The target is a WGR domain-containing protein, and the binder is an antibody Fv with a heavy and a light chain. The site is mostly a helical stretch of the target, flanked by loops and a little strand.

Target sequence: MSNIGFRPGVPASTEDDFEVLTSYRLKGYRRFFGRLRVVRKTDGKMLYPFEGAEDIGPFATQTEALAAAQIYGERIVEGDLANPEF

Starting binder: VH: QVQLQQSGPRLVRPSQTLSLTCAISGDSVDNAAHLWSWIRQSPSRGLEWLGRTYYWVGWLNDYAVSVKSRITVNPDTSRNQFTLQLNSVTPEDTALYYCAREAVVLGMFSYYFDYWGQGTLVTVSS VL: QSALTQPASVSGSPGQSITISCTGTSSDVGVLRYVSWYQQHPDKAPKVLLYEVSKRPSGVSSRFSGSKSGNTASLTISGLQAEDQADYHCSSRFSYMQTVFGGGTKLTVL

Structure prediction before any mutation:
């Protein structure tokens, strides 16, 4: 089958080739969830969120939710640098 | 006020398992804002990070490549502590062992050790 | 053979400024981004002096300052005092969630 219309991905070279945005949301009393978006800037691919991604939480505090989102974002970036998704 | 109190044997025979415990007060081991690390120090290698455990929708571990095949770091939420197990030790594992808390610098991929245990000198010898 | 190289020793006289370097030495572990610095007096646990290259925790003197240029971070101690005599360690996070310390620098106050 021809790949007419398929746009091949462009891998990242460094951590600076990613946009990582973190935030939180409150979903009940002392139930904070991390929000995370990871975009590979070289080709615009959204690495997070993806279908079926687990919730980042719940946590009792905003600070915990933000820290968890940040750590997960770092793991996604490092994983993609080592073995890029397309 | 956060304090880390270490305990464990100070003498371990070659080929056995080194086990140390770090008890936490003033914070919780399952506080996802922090990571919990073991670090050792010797004259020949200086400070050497060994591994960490931290809570993220469940427990995760990162281990230094040099010890990854022999190390386990486990949390214990009921006692509010975390442990180091280092298997198959040799005299080269003789060192001063520290536990430490890592703080997350929000908005940056930056982390630092803000609280340290008192240190435990472990000798591996026959 | 740490991925972070520090000079083994540095010395200075009271009132002088001294600088301790911390240089990334291996491309296998990634590029040096954010560095933390620790002071360690004899028989004591290390104590954080700086994080995020140049940020000071509460209670750390403004005599301690930090910078980074390329793959080298620097700790500068101004107005050197006798109590500054200690070991100084740099640390950074690298690929695969690895944390690495430099080899350490012994500062002697003359």
């Amino acid at each position: 089958m021809s790949n007419i219309g398929f746009r091949p991905g462009v891998p990242a070279s460094t951590e600076d080739d990613f946009e990582v945005l973190t935030s939180y949301r409150l979903k009940g009393y002392r139930r904070f969830f991390g929000r995370l978006r990871v975009v590979r800037k070289t080709d615009g691919k959204m690495l997070y969120p993806f279908e079926g991604a687990e919730d980042i939480g719940p946590f009792a505090t905003q600070t915990e939710a933000l820290a968890a989102a940040q750590i997960y974002g770092e793991r996604i970036v490092e994983g993609d640098l080592a073995n890029p998704e397309f | 006020q956060v304090q880390l109190q270490q305990s464990g044997p100070r003498l371990v025979r070659p080929s056995q398992t080194l086990s140390l415990t770090c008890a936490i007060s003033g914070d919780s081991v399952d506080n996802a804002a922090h990571l919990w690390s073991w670090i050792r120090q010797s004259p020949s290698r200086g400070l050497e990070w060994l591994g960490r455990t931290y809570y993220w929708v469940g427990w995760l571990n990162d281990y230094a490549v040099s010890v990854k095949s022999r190390i386990t770091v486990n949390p214990d939420t009921s006692r509010n502590q975390f442990t180091l197990q280092l298997n198959s030790v040799t005299p080269e594992d003789t060192a001063l062992y520290y536990c430490a808390r890592e703080a997350v610098v929000l908005g940056m991929f930056s982390y630092y050790f803000d609280y340290w245990g008192q240190g435990t000198l472990v000798t591996v010898s026959s | 053979q740490s991925a972070l190289t520090q000079p083994a020793s540095v010395s200075g006289s009271p009132g002088q400024s001294i600088t301790i370097s911390c240089t990334g030495t291996s491309s296998d572990v990634g590029v040096l981004r954010y560095v933390s610095w620790y002071q360690q007096h004899p028989d004591k646990a290390p104590k954080v002096l700086l994080y995020e290259v140049s940020k000071r925790p509460s209670g750390v003197s403004s005599r301690f300052s930090g910078s980074k240029s390329g793959n080298t971070a620097s700790l500068t101690i101004s107005g050197l005092q006798a109590e500054d005599q200690a070991d100084y360690h740099c640390s950074s996070r690298f690929s695969y969630m690895q944390t690495v310390f430099g080899g350490g620098t012994k500062l002697t106050v003359l």

Numbering runs sequentially along each chain, without an antibody numbering scheme. The target's helical stretch, from Thr63 to Glu78, mixes nonpolar residues such as Ala67 and Ile71 with polar or charged ones such as Gln70, Glu74 and Arg75, while its loops contribute Glu15, Ile56 and Phe59, among others. Every structure and binding change here is computed rather than measured. Each mutant is compared with the parent sequence, meaning the best design so far.

Problem: Does the heavy A33L mutant gain or lose affinity for the target?

Solution: It is predicted to lose a great deal. Heavy Ala33 rests against target Thr63 and Glu64. With leucine, the complex cannot be modelled reliably, so we can only infer that the larger side chain lacks room.

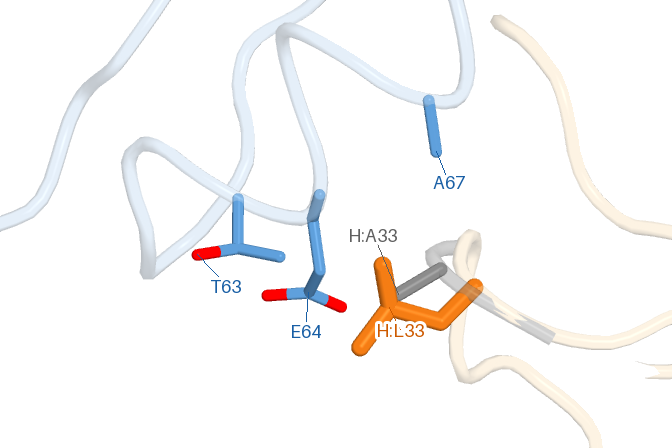
Heavy A33L, with the old side chain in gray, the new one in orange, and target Thr63, Glu64 and Ala67 in blue. Each close-up shows one of several predicted models, with close polar atoms joined by dashes; the description keeps to bonds found in a majority of the models.

Problem: Does heavy L106G strengthen or weaken the complex?

Solution: It weakens the predicted complex greatly. Heavy Leu106 lies against target Leu66 and Ala67. The mutant gives no dependable structure, but glycine plausibly gives up that nonpolar contact and makes the CDR-H3 loop floppier.

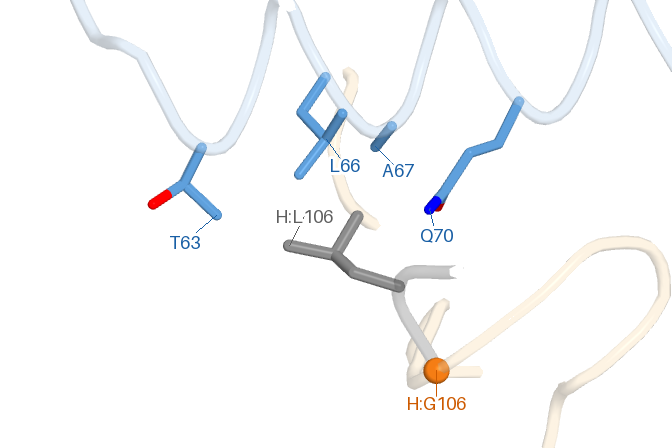
Heavy L106G with target Thr63, Leu66, Ala67 and Gln70.

Problem: How does light R33S alter the interaction between binder and target?

Solution: The computed interaction is sharply diminished. Light Arg33 forms salt bridges with target Glu15 and Asp16. How the mutant sits is uncertain, but serine has neither the charge nor the reach to pair with this acidic loop in the same way.

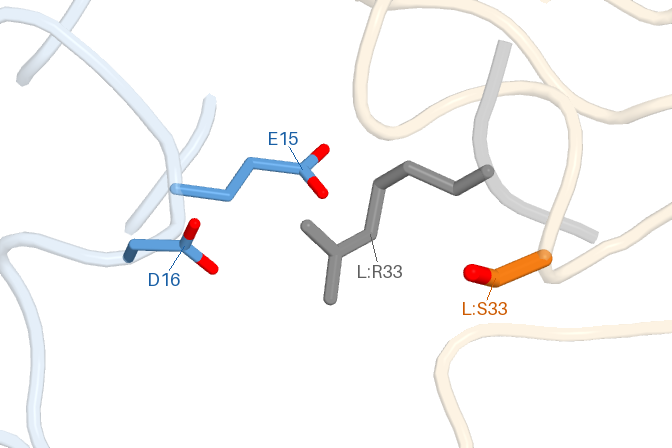
Light R33S with target Glu15 and Asp16.

Problem: What does heavy L60N do to the interaction?

Solution: It is expected to loosen it. Heavy Leu60 leans on target Arg75, whereas asparagine makes no consistent contact, and light Met97 also loses touch with that arginine. Arginine has a hydrocarbon stem beneath its charged tip, which may explain why a nonpolar neighbour suits it.

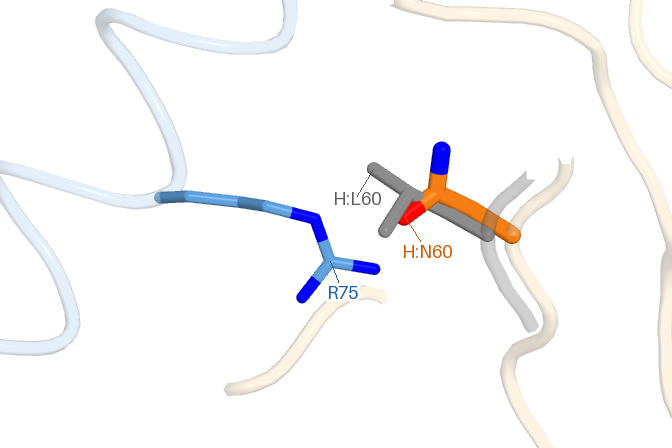
Heavy L60N with target Arg75.

Problem: Is light R93S harmful or helpful to the complex?

Solution: Very harmful, by prediction. Light Arg93 makes a salt bridge with target Glu74. No convincing arrangement emerges for the mutant, and losing the charge pair is the likely cause.

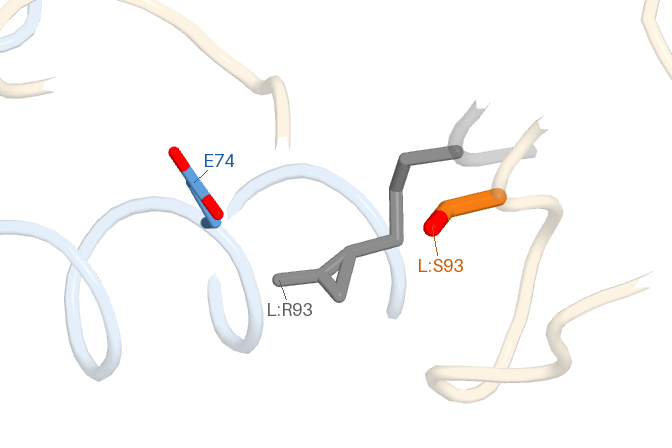
Light R93S with target Glu74.

Problem: Does the light R93N mutant gain or lose affinity?

Solution: Its predicted affinity falls steeply, and its placement is again uncertain. Asparagine is larger than serine and can form hydrogen bonds, yet it is also neutral. Together, the two mutants suggest that target Glu74 needs a long, positive partner here and that polarity alone is insufficient.

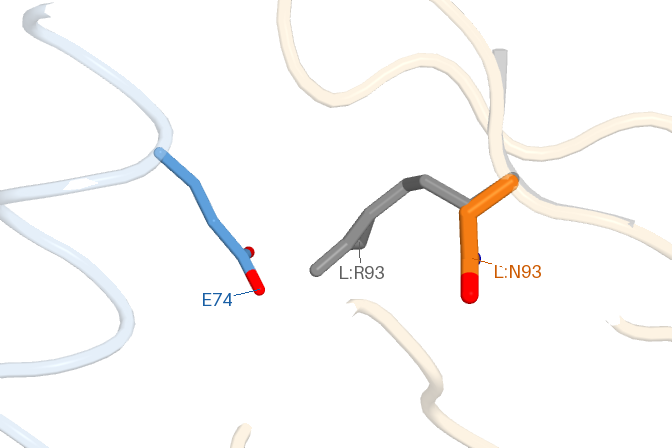
Light R93N with target Glu74.

Problem: Does light Y96G strengthen or weaken the complex?

Solution: It strengthens the modelled complex greatly, and this mutant becomes the parent sequence. Light Tyr96 touches target Ala82 and hydrogen bonds through its backbone to target Glu78. Glycine drops the first contact but keeps the second, while heavy Phe109 gains contact with target Val20. Less bulk or more backbone freedom may let the loops settle better, though the contacts alone hardly explain so large a gain.

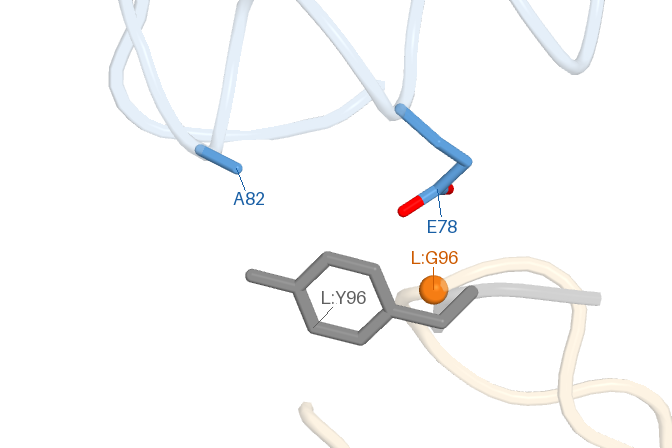
Light Y96G with target Glu78 and Ala82.

Problem: How does heavy V104Y alter the interaction?

Solution: The predicted interaction is severely diminished. Heavy Val104 sits against target Ala67. There is no trustworthy mutant structure to inspect, but a tyrosine ring is probably too large to fit so near the helix.

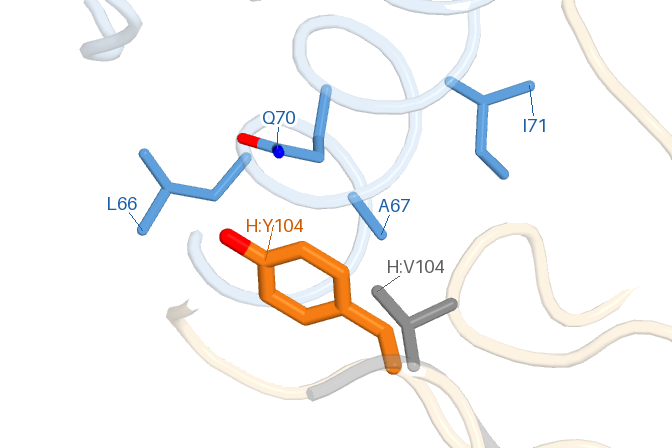
Heavy V104Y with target Leu66, Ala67, Gln70 and Ile71.

Problem: What does light M97W do to the interaction?

Solution: It loosens the computed interaction. Light Met97 lies along target Glu74, Arg75 and Glu78. Tryptophan still touches the first two, hydrogen bonds to the third and reaches target Ile71. Elsewhere, however, heavy Leu35, Trp56 and Phe109 lose their packing against target Ile71, Ile56 and Gln70, respectively. The rigid ring seems to win its own contacts at the heavy chain's expense.

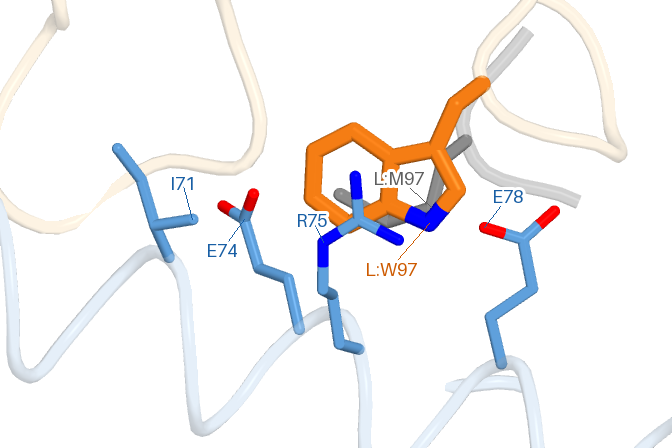
Light M97W with target Ile71, Glu74, Arg75 and Glu78.

Problem: Is heavy M108W harmful or helpful to the complex?

Solution: It is predicted to be very harmful. Heavy Met108 hydrogen bonds to target Gln70 through its backbone. Tryptophan could in principle do the same, yet the mutant finds no clear binding position. Its bulk may distort the loop that presents this backbone.

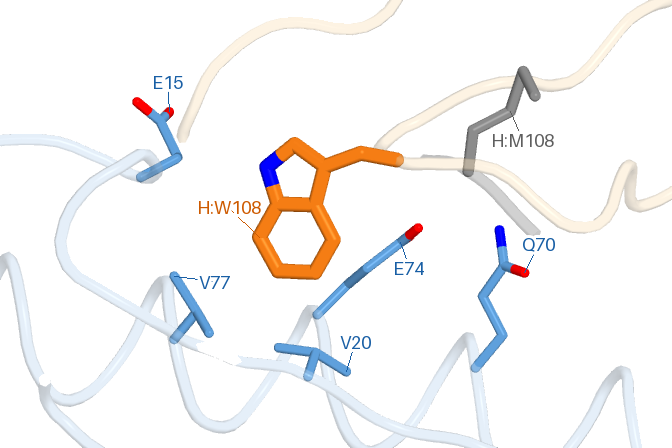
Heavy M108W with target Glu15, Val20, Gln70, Glu74 and Val77.

Problem: Does the heavy L106W mutant gain or lose affinity?

Solution: It loses much of its predicted affinity. Where leucine fits against target Leu66 and Ala67, tryptophan leaves the docking unresolved. Since glycine also fares badly, this position appears to need a nonpolar side chain of intermediate size.

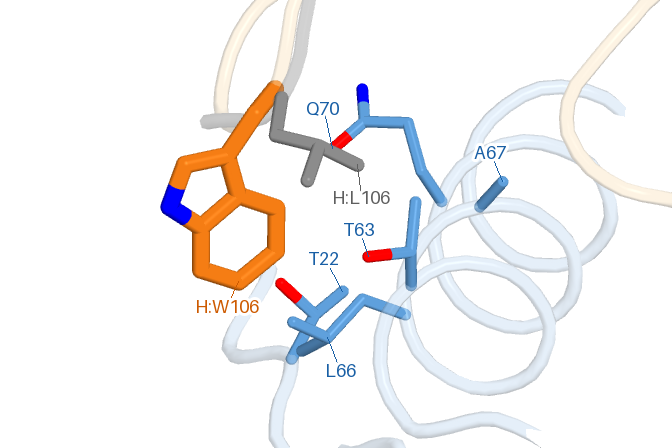
Heavy L106W with target Thr22, Thr63, Leu66, Ala67 and Gln70.

Problem: Does light V31R strengthen or weaken the complex?

Solution: It strengthens the predicted complex and joins light Y96G in the parent sequence. Light Val31 has no lasting contact with the target, whereas arginine forms a salt bridge with target Glu15. Its length and positive charge presumably let it engage an acidic loop that valine leaves untouched.

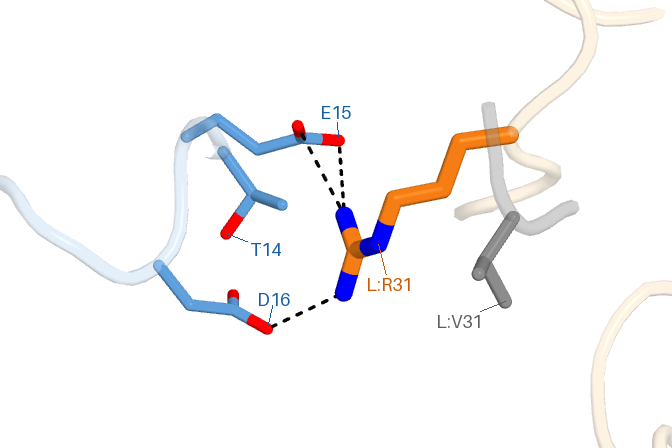
Light V31R with target Thr14, Glu15 and Asp16.

Problem: How does light R31F alter the interaction?

Solution: The modelled interaction is diminished, so arginine stays. The salt bridge to target Glu15 disappears, and phenylalanine, like valine, finds no regular partner. This suggests that arginine's advantage comes from its charged tip more than its bulk.

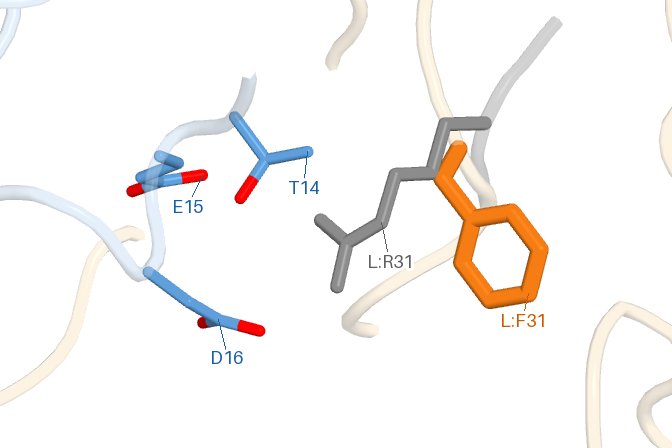
Light R31F with target Thr14, Glu15 and Asp16.

Problem: What does heavy W56V do to the interaction?

Solution: It tightens the predicted interaction, and the mutation enters the parent sequence. Heavy Trp56 touches target Ile56, Ala68 and Tyr72, while valine touches target Ala68 and Ile71. In addition, heavy Val57 and Leu60 now reach target Tyr72, and heavy Val104 reaches target Ile71. The smaller side chain apparently lets its neighbours close around the helix.

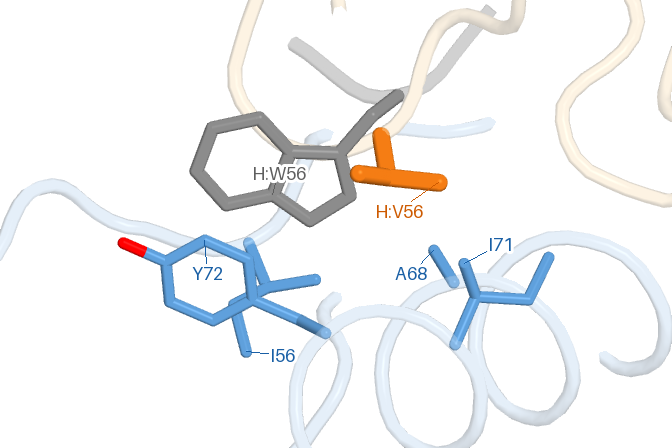
Heavy W56V with target Ile56, Ala68, Ile71 and Tyr72.

Problem: Is heavy N61D harmful or helpful to the complex?

Solution: Neither; it is predicted to be roughly neutral, and the parent sequence keeps asparagine. Heavy Asn61 makes a backbone hydrogen bond to target Arg75, which aspartate only grazes. The added negative charge forms no salt bridge, which may be why it brings no benefit.

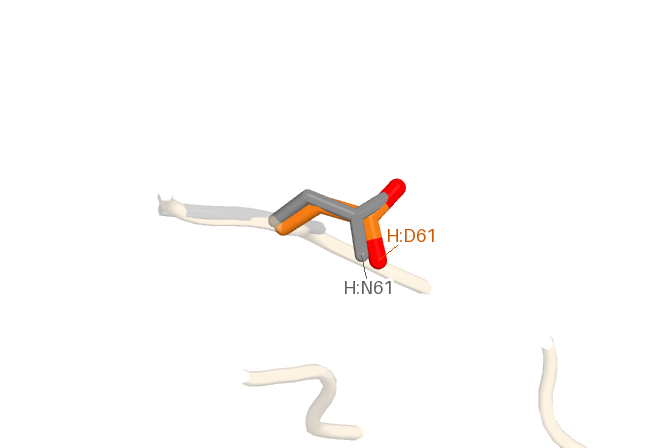
Heavy N61D, with no target residue near enough to be drawn.

Problem: Does the heavy V57S mutant gain or lose affinity?

Solution: Neither; computed affinity is about the same, and valine stays. Heavy Val57 contacts target Glu54, Ile56 and Tyr72, of which serine keeps only Ile56. Heavy Leu60 also parts from target Tyr72, and heavy Val104 from target Ile71. The contacts do not explain why this costs so little, and they caution against crediting those last two pairings for the benefit of heavy W56V.

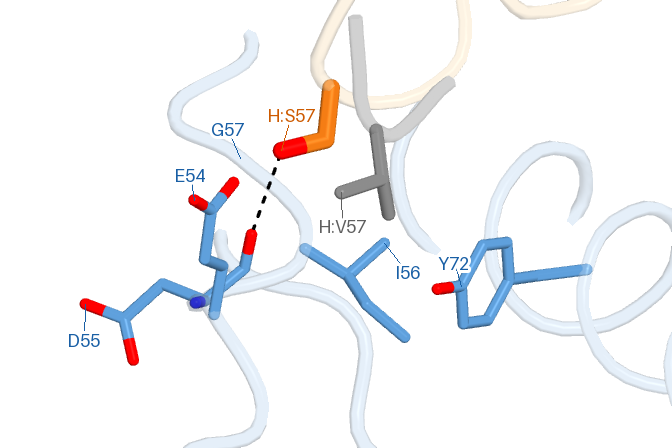
Heavy V57S with target Glu54, Asp55, Ile56, Gly57 and Tyr72.

The best design of the series carries light Y96G, light V31R and heavy W56V. It is predicted to bind far better than the starting binder, and its interface is modelled with confidence.

Final binder: VH: QVQLQQSGPRLVRPSQTLSLTCAISGDSVDNAAHLWSWIRQSPSRGLEWLGRTYYVVGWLNDYAVSVKSRITVNPDTSRNQFTLQLNSVTPEDTALYYCAREAVVLGMFSYYFDYWGQGTLVTVSS VL: QSALTQPASVSGSPGQSITISCTGTSSDVGRLRYVSWYQQHPDKAPKVLLYEVSKRPSGVSSRFSGSKSGNTASLTISGLQAEDQADYHCSSRFSGMQTVFGGGTKLTVL

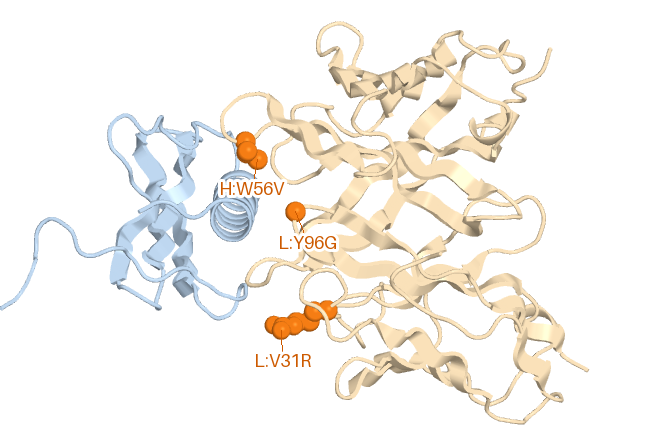
The whole final complex, with the target in pale blue, the binder in pale orange and the side chains that differ from the start as orange spheres.

The predictions favor a binder that fits the target helix closely with modest nonpolar side chains: alanine at heavy 33, valine at heavy 56 and 104, and leucine at heavy 60 and 106. The backbone of heavy Val105, Gly107 and Met108 holds target Gln70. Beside target Glu78, glycine is preferred to tyrosine at light 96, and flexible methionine to tryptophan at light 97.

Around this core, the predictions favor complementary charge, with light Arg93 facing target Glu74, light Arg33 facing target Glu15, and heavy Asp62, which no mutant tests, facing target Arg75. Arginine is also preferred at light 31, although in the final model it rests on target Thr14 without the salt bridge, so its value may lie in being positive near the acidic loop. Heavy 57 tolerates serine and heavy 61 aspartate. The changes to avoid are neutralizing those light-chain arginines, trading the contacting leucines for glycine or asparagine, and adding bulk, especially large aromatic rings, where the binder already meets the helix.